Nanobody variants against the endoribonuclease HigB

Our target was the bacterial endoribonuclease HigB: MEVRLSDMELRFKSKGLKCLYDGEPGGVPSEMVGKLKKLLFALENAETLEQLRKFPGWKLHPLKGGSKDWWSLTVTGNWRLVFRYHEGTNTATGLDLIDYH

Our starting binder was this nanobody: QVQLVESGGGLVQAGGSLRLSCAASGFNVSTRALAWFRRAPGKEREFVAAISADASTTYYTDSVKGRFTISRDHAKNTVSLQMNSLRPEDTAVYYCARITLLVGPYDPSRTKYWGQGTRVTVSA

This is the structural model for those sequences.
Amino acid sequence: MEVRLSDMELRFKSKGLKCLYDGEPGGVPSEMVGKLKKLLFALENAETLEQLRKFPGWKLHPLKGGSKDWWSLTVTGNWRLVFRYHEGTNTATGLDLIDYH
Amino acid sequence: QVQLVESGGGLVQAGGSLRLSCAASGFNVSTRALAWFRRAPGKEREFVAAISADASTTYYTDSVKGRFTISRDHAKNTVSLQMNSLRPEDTAVYYCARITLLVGPYDPSRTKYWGQGTRVTVSA
Repeated sequence: MEVRLSDMELRFKSKGLKCLYDGEPGGVPSEMVGKLKKLLFALENAETLEQLRKFPGWKLHPLKGGSKDWWSLTVTGNWRLVFRYHEGTNTATGLDLIDYH
Repeated sequence: QVQLVESGGGLVQAGGSLRLSCAASGFNVSTRALAWFRRAPGKEREFVAAISADASTTYYTDSVKGRFTISRDHAKNTVSLQMNSLRPEDTAVYYCARITLLVGPYDPSRTKYWGQGTRVTVSA
């Protein structure tokens, strides 16, 4: 088998997350920087979104009731990393950091 | 399939200039950080310069600051390294790489997409 699976392309709604992805962490809460780096690194290297289910503490799940194809990963406390996932292109779009109180 | 192809190397005398180019395919250069590394004869590959995915941030190893400029052309899907005031110690094979800035730009062992390299020789 010579077909190479592509890794996930990430596109951001949050400017703070985009800055973190580009090496500048100051746009996200400092206590979350380490966890957000781990989440983004795992996402960009994923060949499918389902690969993230191997990390049960991240609680990958679809968001209810809203737009289709939106997903959530737990950052810490009530904070979530949310995004729309496009299976056909292996792309996560609208990446954002949300506080769900 | 991700591919990176370097060009623009050659022989140049000290004080001269060269412009290296890296053509990317299989991804858009605007979505990933890119870097140049170099390997001098008898030495390990070392970091030279990097550019962030949105091109807002550039990084340079100290020995090339003020002499080298990394840039990219979105329309051509290329990244370039303008090398001015070249010195004999800049002699090396130069490699283009797709990197991640989440774990730092400086560690070649964490980079899986490399070009074949282009040779730069700077004569005294």

The site combined an extended stretch of HigB, Leu5 to Glu9, with two helical patches. One held Lys18, Leu20, Tyr21 and Asp22 and led into a loop at Gly23 and Glu24; the other held Lys37, Leu40, Phe41 and Glu44. So picture a surface that mixed hydrophobic side chains with several acidic ones.

Residues are numbered sequentially along each chain, without an antibody scheme. Each trial mutated the best nanobody so far, the incumbent, and was compared with it. Every structure and binding change here was a computed prediction, not an observation.

Trial 1. Mutating Arg32 to Tyr, Asp54 to Ser and Leu102 to Ala was predicted to diminish binding. In the starting design, Arg32 of CDR1 formed a salt bridge with the target's Asp7, Asp54 of CDR2 lay against its Lys18, and Leu102 of CDR3 nestled among its Tyr21, Lys37, Leu40 and Phe41. The variant could not be placed reliably, so its contacts were unknown and no single mutation could be blamed.

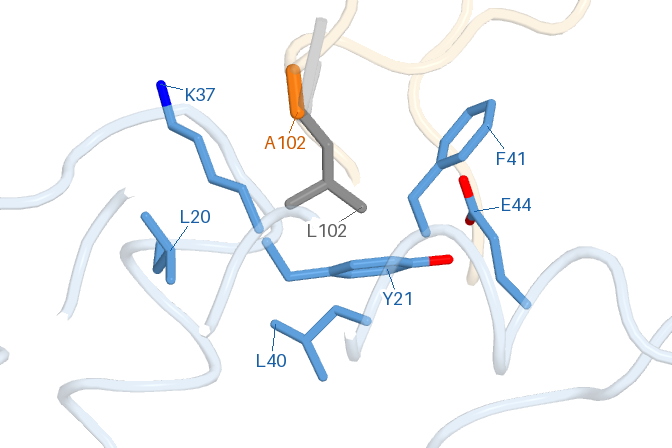
Leu102 to Ala, overlaid on the earlier pose near target Tyr21, Leu40 and Phe41, with the old side chain gray, the new one orange and target residues blue. Here and below, any dashes link polar atoms that lie close in one sampled model; only those that persist from model to model count as bonds in the text.

Trial 2. Three CDR3 mutations, Arg98 to Leu, Thr100 to His and Val103 to Trp, were predicted to be harmful. Arg98 had paired with HigB's Asp7, Thr100 had hydrogen-bonded to its Glu44, and Val103 had rested on its Phe41. No dependable structure emerged, but a lost charge pair and added bulk were both plausible costs.

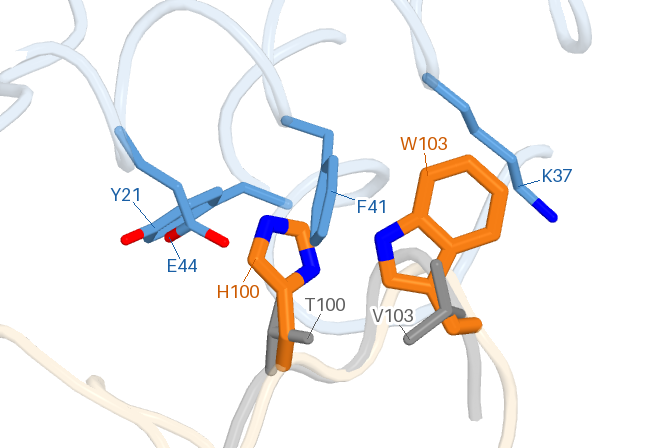
Thr100 to His and Val103 to Trp, overlaid on the earlier pose near target Phe41 and Glu44.

Trial 3. Changing Ser52 to Tyr, Arg98 to His and Leu102 to Phe was predicted to diminish binding greatly. Ser52 had sat against the target's Asp22, and Leu102 in its hydrophobic patch. Larger rings may have crowded both spots, while a mostly neutral histidine would poorly replace arginine beside HigB's Asp7. The variant's position was too uncertain to check these ideas.

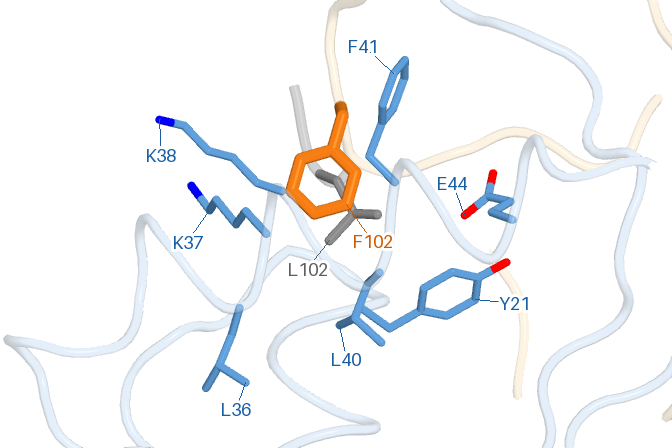
Leu102 to Phe, with target Tyr21, Lys37, Leu40 and Phe41.

Trial 4. Thr31 to His with Lys112 to Tyr was predicted to be harmful. Thr31 had leaned on the target's Glu9, whereas Lys112 had only grazed its Asp7 and Asn45. These modest contacts did not explain the result, and there was no trustworthy model of the new ones.

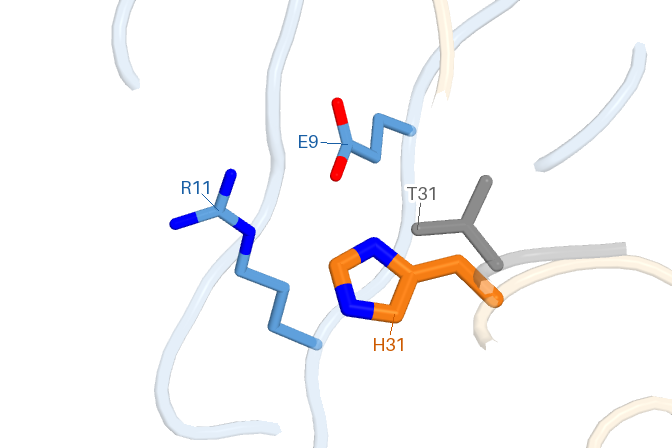
Thr31 to His, with target Glu9 and Arg11.

Trial 5. Next came Tyr59 to Trp, Leu102 to Phe and Tyr113 to Arg, together predicted to diminish binding. Tyr59 had hydrogen-bonded to HigB's Glu24, and Tyr113 had merely brushed its Asp7. The new arrangement was unresolved, though disturbing that bond or putting a rigid ring in the leucine's place could have been costly.

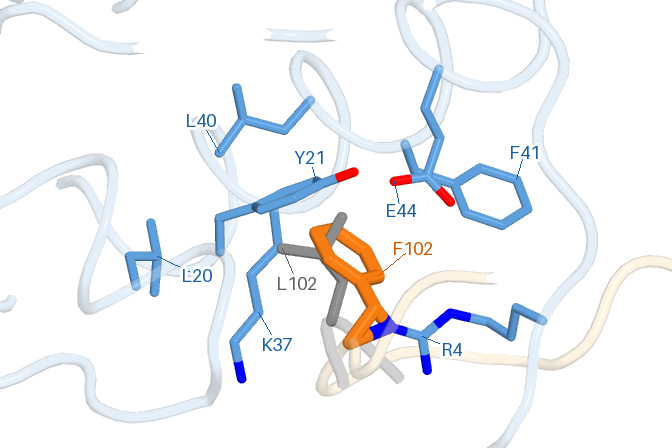
Leu102 to Phe, with target Leu20, Tyr21, Leu40 and Phe41.

Trial 6. Mutating Thr100 to Phe and Tyr113 to Ala was predicted to be harmful. Thr100 had touched the target's Phe41 while bonding to its Glu44. Phenylalanine is much larger and has no hydroxyl, which suggested a cause, but the complex was uncertain and the second mutation may have contributed.

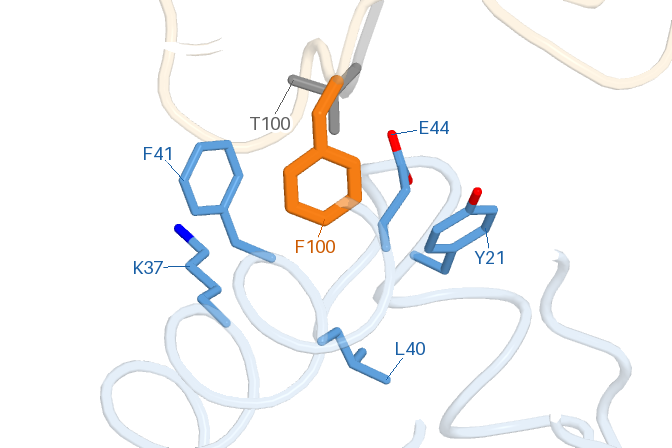
Thr100 to Phe, with target Phe41 and Glu44.

Trial 7. Asp54 to Ser, on its own, was predicted to boost binding. The aspartate had touched HigB's Lys18 but also held a negative charge close to its Asp22. Serine instead hydrogen-bonded to Asp22 through both backbone and side chain, so a repulsion had apparently become an attraction. This variant became the incumbent. Notice that the same mutation was in trial 1, where its companions evidently masked the benefit.

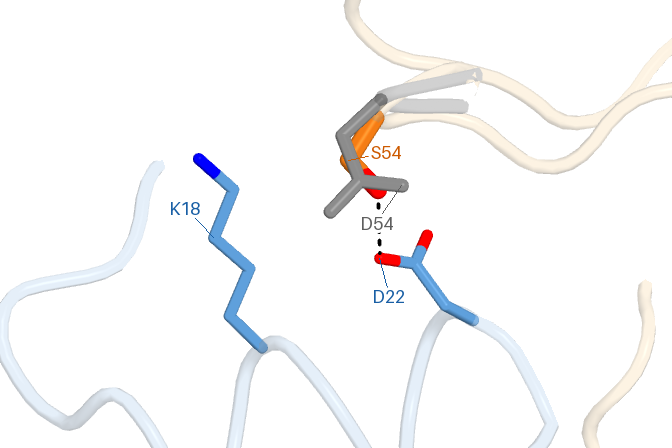
Asp54 to Ser, with target Lys18 and Asp22.

Trial 8. One position away, Ala53 to Arg was predicted to diminish binding. Alanine had touched the target's Tyr21 and made a backbone hydrogen bond to its Asp22. Arginine reached more of HigB and formed a salt bridge with Asp22, but lacked that backbone bond and approached the positive Lys18. Elsewhere, the incumbent's contacts from Arg32 to target Glu44 and from Leu102 to target Leu20 disappeared. The new salt bridge seemingly cost more than it returned.

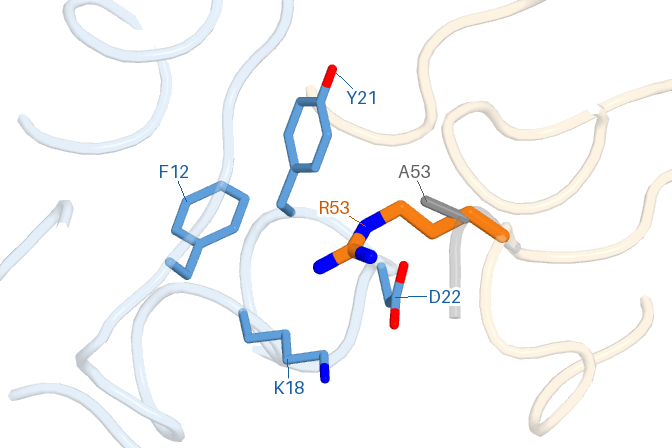
Ala53 to Arg, with target Phe12, Lys18, Tyr21 and Asp22.

Trial 9. The combination of Arg32 to Tyr, Thr57 to Ile and Val103 to Gly was predicted to be very harmful. In the incumbent, Arg32 bridged HigB's Asp7 and Glu44, Val103 lay on its Phe41, and Thr57 scarcely reached its Glu24. Without a reliable placement, we could only infer that losing the charge and the valine side chain mattered.

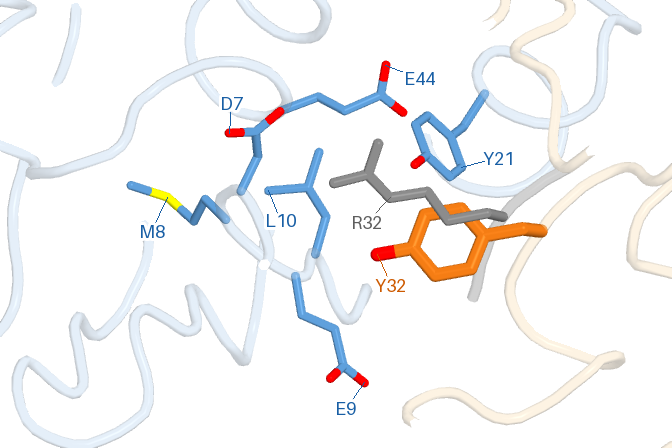
Arg32 to Tyr, with target Asp7, Met8 and Glu44.

Trial 10. Ser52 to Thr with Arg110 to His was predicted to boost binding greatly. Threonine sat against the target's Asp22, as serine had, and histidine gave up a marginal contact with its Phe41. The new hydrogen bonds appeared elsewhere, from the binder's Gln1 and Gly26 to target Ser6 and from its Asn28 to target Glu9. Perhaps the nanobody had settled differently, since the local contacts did not explain so large a gain. Both mutations were carried forward.

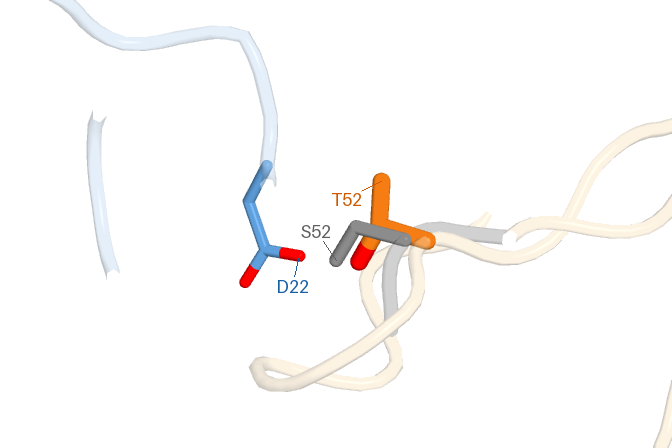
Ser52 to Thr, with target Asp22.

Trial 11. Changing Thr52 to Ser and Gly104 to Pro was predicted to be harmful. Residue 52 still touched HigB's Asp22, and residue 104 had no lasting contact in either form. The binder's Thr31 gained a backbone bond to target Tyr21, but the bonds acquired in trial 10 vanished. That hinted that threonine had supported them, although proline's effect was not separated out.

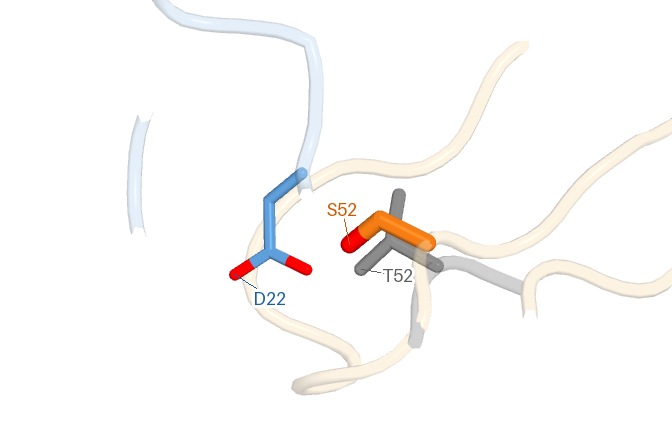
Thr52 to Ser, with target Asp22.

Trial 12. Together, Arg32 to Lys and Ala53 to Val were predicted to diminish binding sharply. Valine kept alanine's contacts. Lysine kept only a hydrogen bond to the backbone of HigB's Met8, losing the salt bridges to its Asp7 and Glu44, and the binder's Gly26 and Asn28 lost their bonds too. Arginine's broad, forked tip can engage several partners at once, so preserving the charge alone may not have been enough.

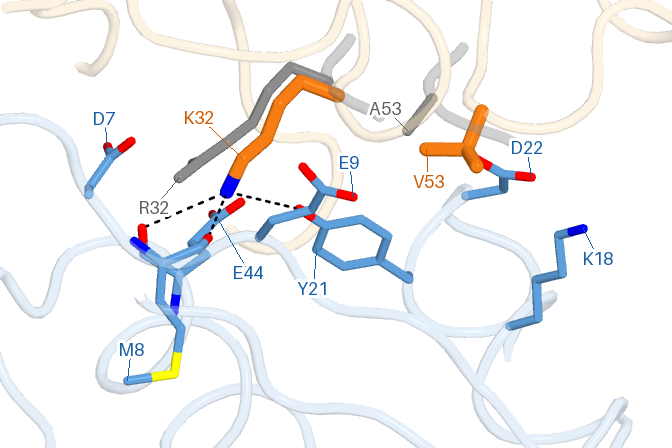
Arg32 to Lys and Ala53 to Val, with target Asp7, Met8, Tyr21, Asp22 and Glu44.

Trial 13. Mutating Arg32 to Tyr, Thr100 to Ser and Leu102 to Ser was predicted to be very harmful. The variant gave up the arginine's salt bridges and offered a small polar group where leucine had met the target's Leu20, Tyr21, Leu40 and Phe41. Either could have hurt, but no convincing complex was available to tell the effects apart.

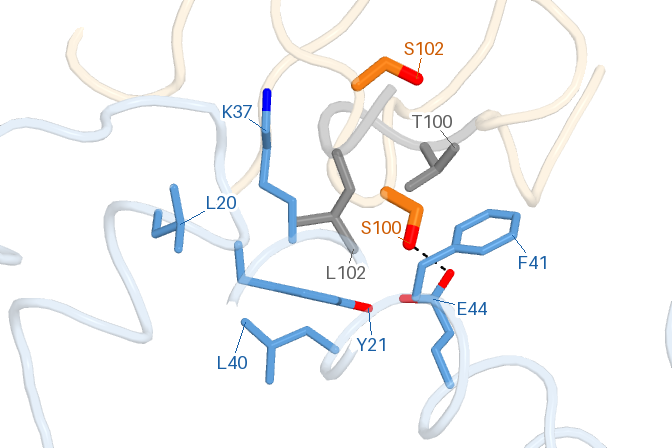
Leu102 to Ser and Thr100 to Ser, with target Tyr21, Leu40, Phe41 and Glu44.

Trial 14. Thr100 to Ser, Gly104 to Pro and Thr111 to Ile were jointly predicted to be helpful. Serine preserved the contact with HigB's Phe41 and the bond to its Glu44, while the other two positions still made no steady contact. The binder's Leu101 now reached target Gly23, though the bonds to target Ser6 were lost. A change in CDR3 shape or stiffness was a possible reason, and all three mutations passed into the incumbent.

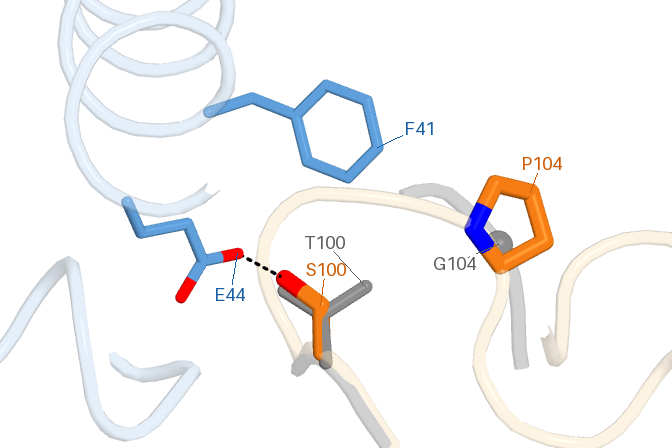
Thr100 to Ser and Gly104 to Pro, with target Phe41 and Glu44.

Trial 15. Changing Ala53 to Ser, Leu102 to Ala and Tyr106 to Phe was predicted to diminish binding greatly. Ser53 added hydrogen bonds to the target's Lys18 and Asp22, and residue 106 stayed off the interface. Ala102 still touched HigB's Lys37 and Phe41 but no longer reached its Tyr21 or Leu40. Meanwhile, the binder's Tyr59 gained a bond to target Glu24, and its Ser54 lost the backbone bond to Asp22. The added polar contacts apparently could not repay the losses, notably in hydrophobic packing.

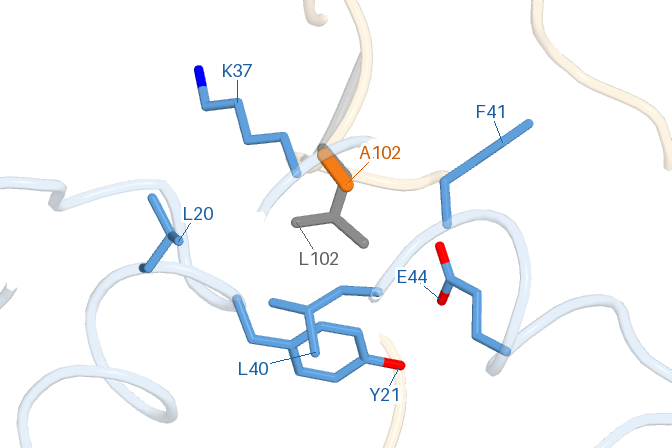
Leu102 to Ala, with target Tyr21, Lys37, Leu40 and Phe41.

Trial 16. Arg32 to Asn with Ser54 to Phe was predicted to be harmless, leaving binding about the same. Asparagine lost the arginine's whole network and only skimmed HigB's Tyr21. Phenylalanine, however, spread over the target's Phe12, Lys18, Tyr21 and Asp22 and kept the backbone bond to Asp22. The binder's Ala55 also bonded to that aspartate, and its Lys112 paired with target Asp7. Gains may have balanced losses, and the incumbent stayed.

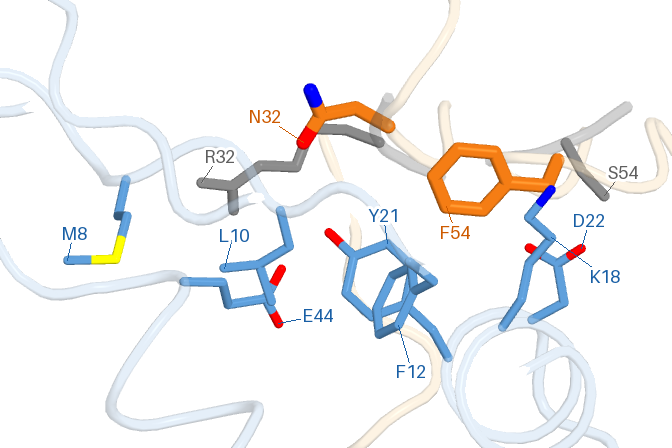
Ser54 to Phe and Arg32 to Asn, with target Phe12, Lys18, Tyr21, Asp22 and Glu44.

Trial 17. The pair Arg98 to Asn and Ser100 to Thr was predicted to be very harmful. The new contacts could not be assigned with confidence. Because earlier incumbents had carried Thr100, suspicion fell mainly on losing the salt bridge from Arg98 to HigB's Asp7, though that mutation was never tried alone.

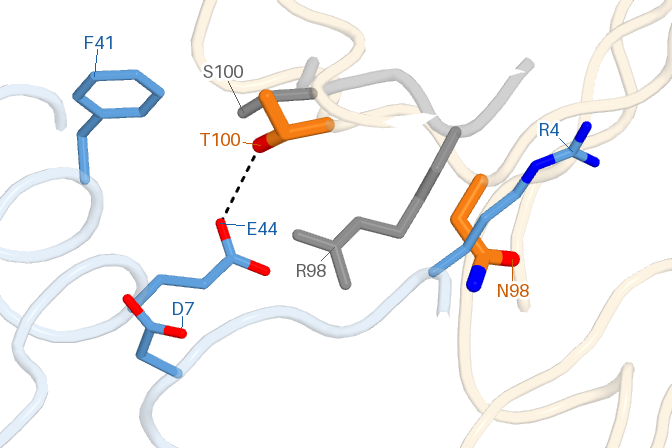
Ser100 to Thr and Arg98 to Asn, with target Asp7, Phe41 and Glu44.

Trial 18. By itself, Ser100 to Asp was predicted to diminish binding severely. Serine had lain against the target's Phe41 and hydrogen-bonded to its Glu44. The variant had no well-defined position, but a carboxylate in place of that hydroxyl would probably repel the glutamate.

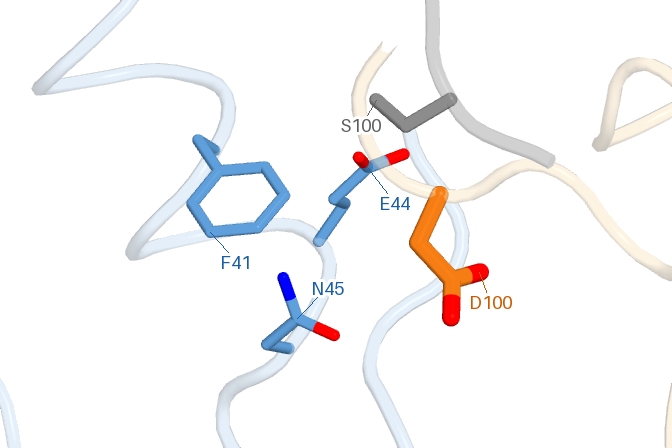
Ser100 to Asp, overlaid on the earlier pose near target Phe41, Glu44 and Asn45.

The best design overall was therefore the incumbent from trial 14: QVQLVESGGGLVQAGGSLRLSCAASGFNVSTRALAWFRRAPGKEREFVAAITASASTTYYTDSVKGRFTISRDHAKNTVSLQMNSLRPEDTAVYYCARISLLVPPYDPSHIKYWGQGTRVTVSA

It carried Ser52 to Thr, Asp54 to Ser, Thr100 to Ser, Gly104 to Pro, Arg110 to His and Thr111 to Ile. It was predicted to bind far better than the start, with a confidently modelled interface.

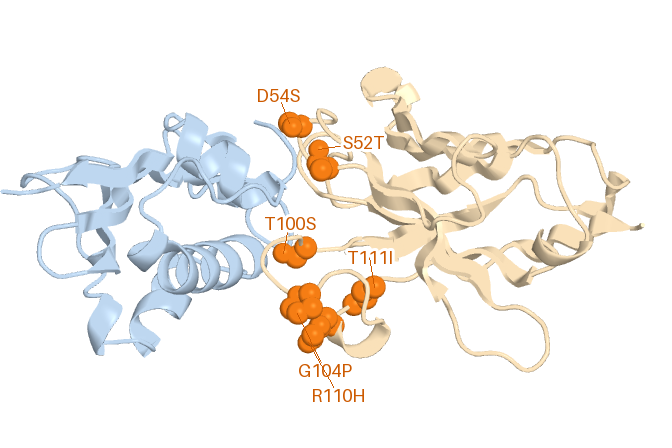
The whole final complex, with HigB pale blue, the nanobody pale orange and side chains that differ from the start as orange spheres.

So what did HigB want from a binder? Opposite its Asp7 and Glu44, the predictions favored arginine at binder positions 32 and 98, with a small hydroxyl side chain, serine or threonine, at 100. Arg32 was replaced without predicted cost only when Phe54 came with it. Against the target's hydrophobic patch, they favored leucine at 102 and valine at 103. Smaller and larger replacements both fared worse, although always alongside other mutations.

Around the target's Asp22, the predictions favored threonine at binder position 52, a compact alanine at 53 and an uncharged residue at 54, where serine gave the only gain traced to a single mutation. The binder's Pro104, His110 and Ile111 came with improvements but had no steady contacts and earned no individual credit. The clearest things to avoid, by these predictions, were like charges brought together: aspartate at 54 or 100 beside HigB's acids, and arginine at 53 beside its Lys18.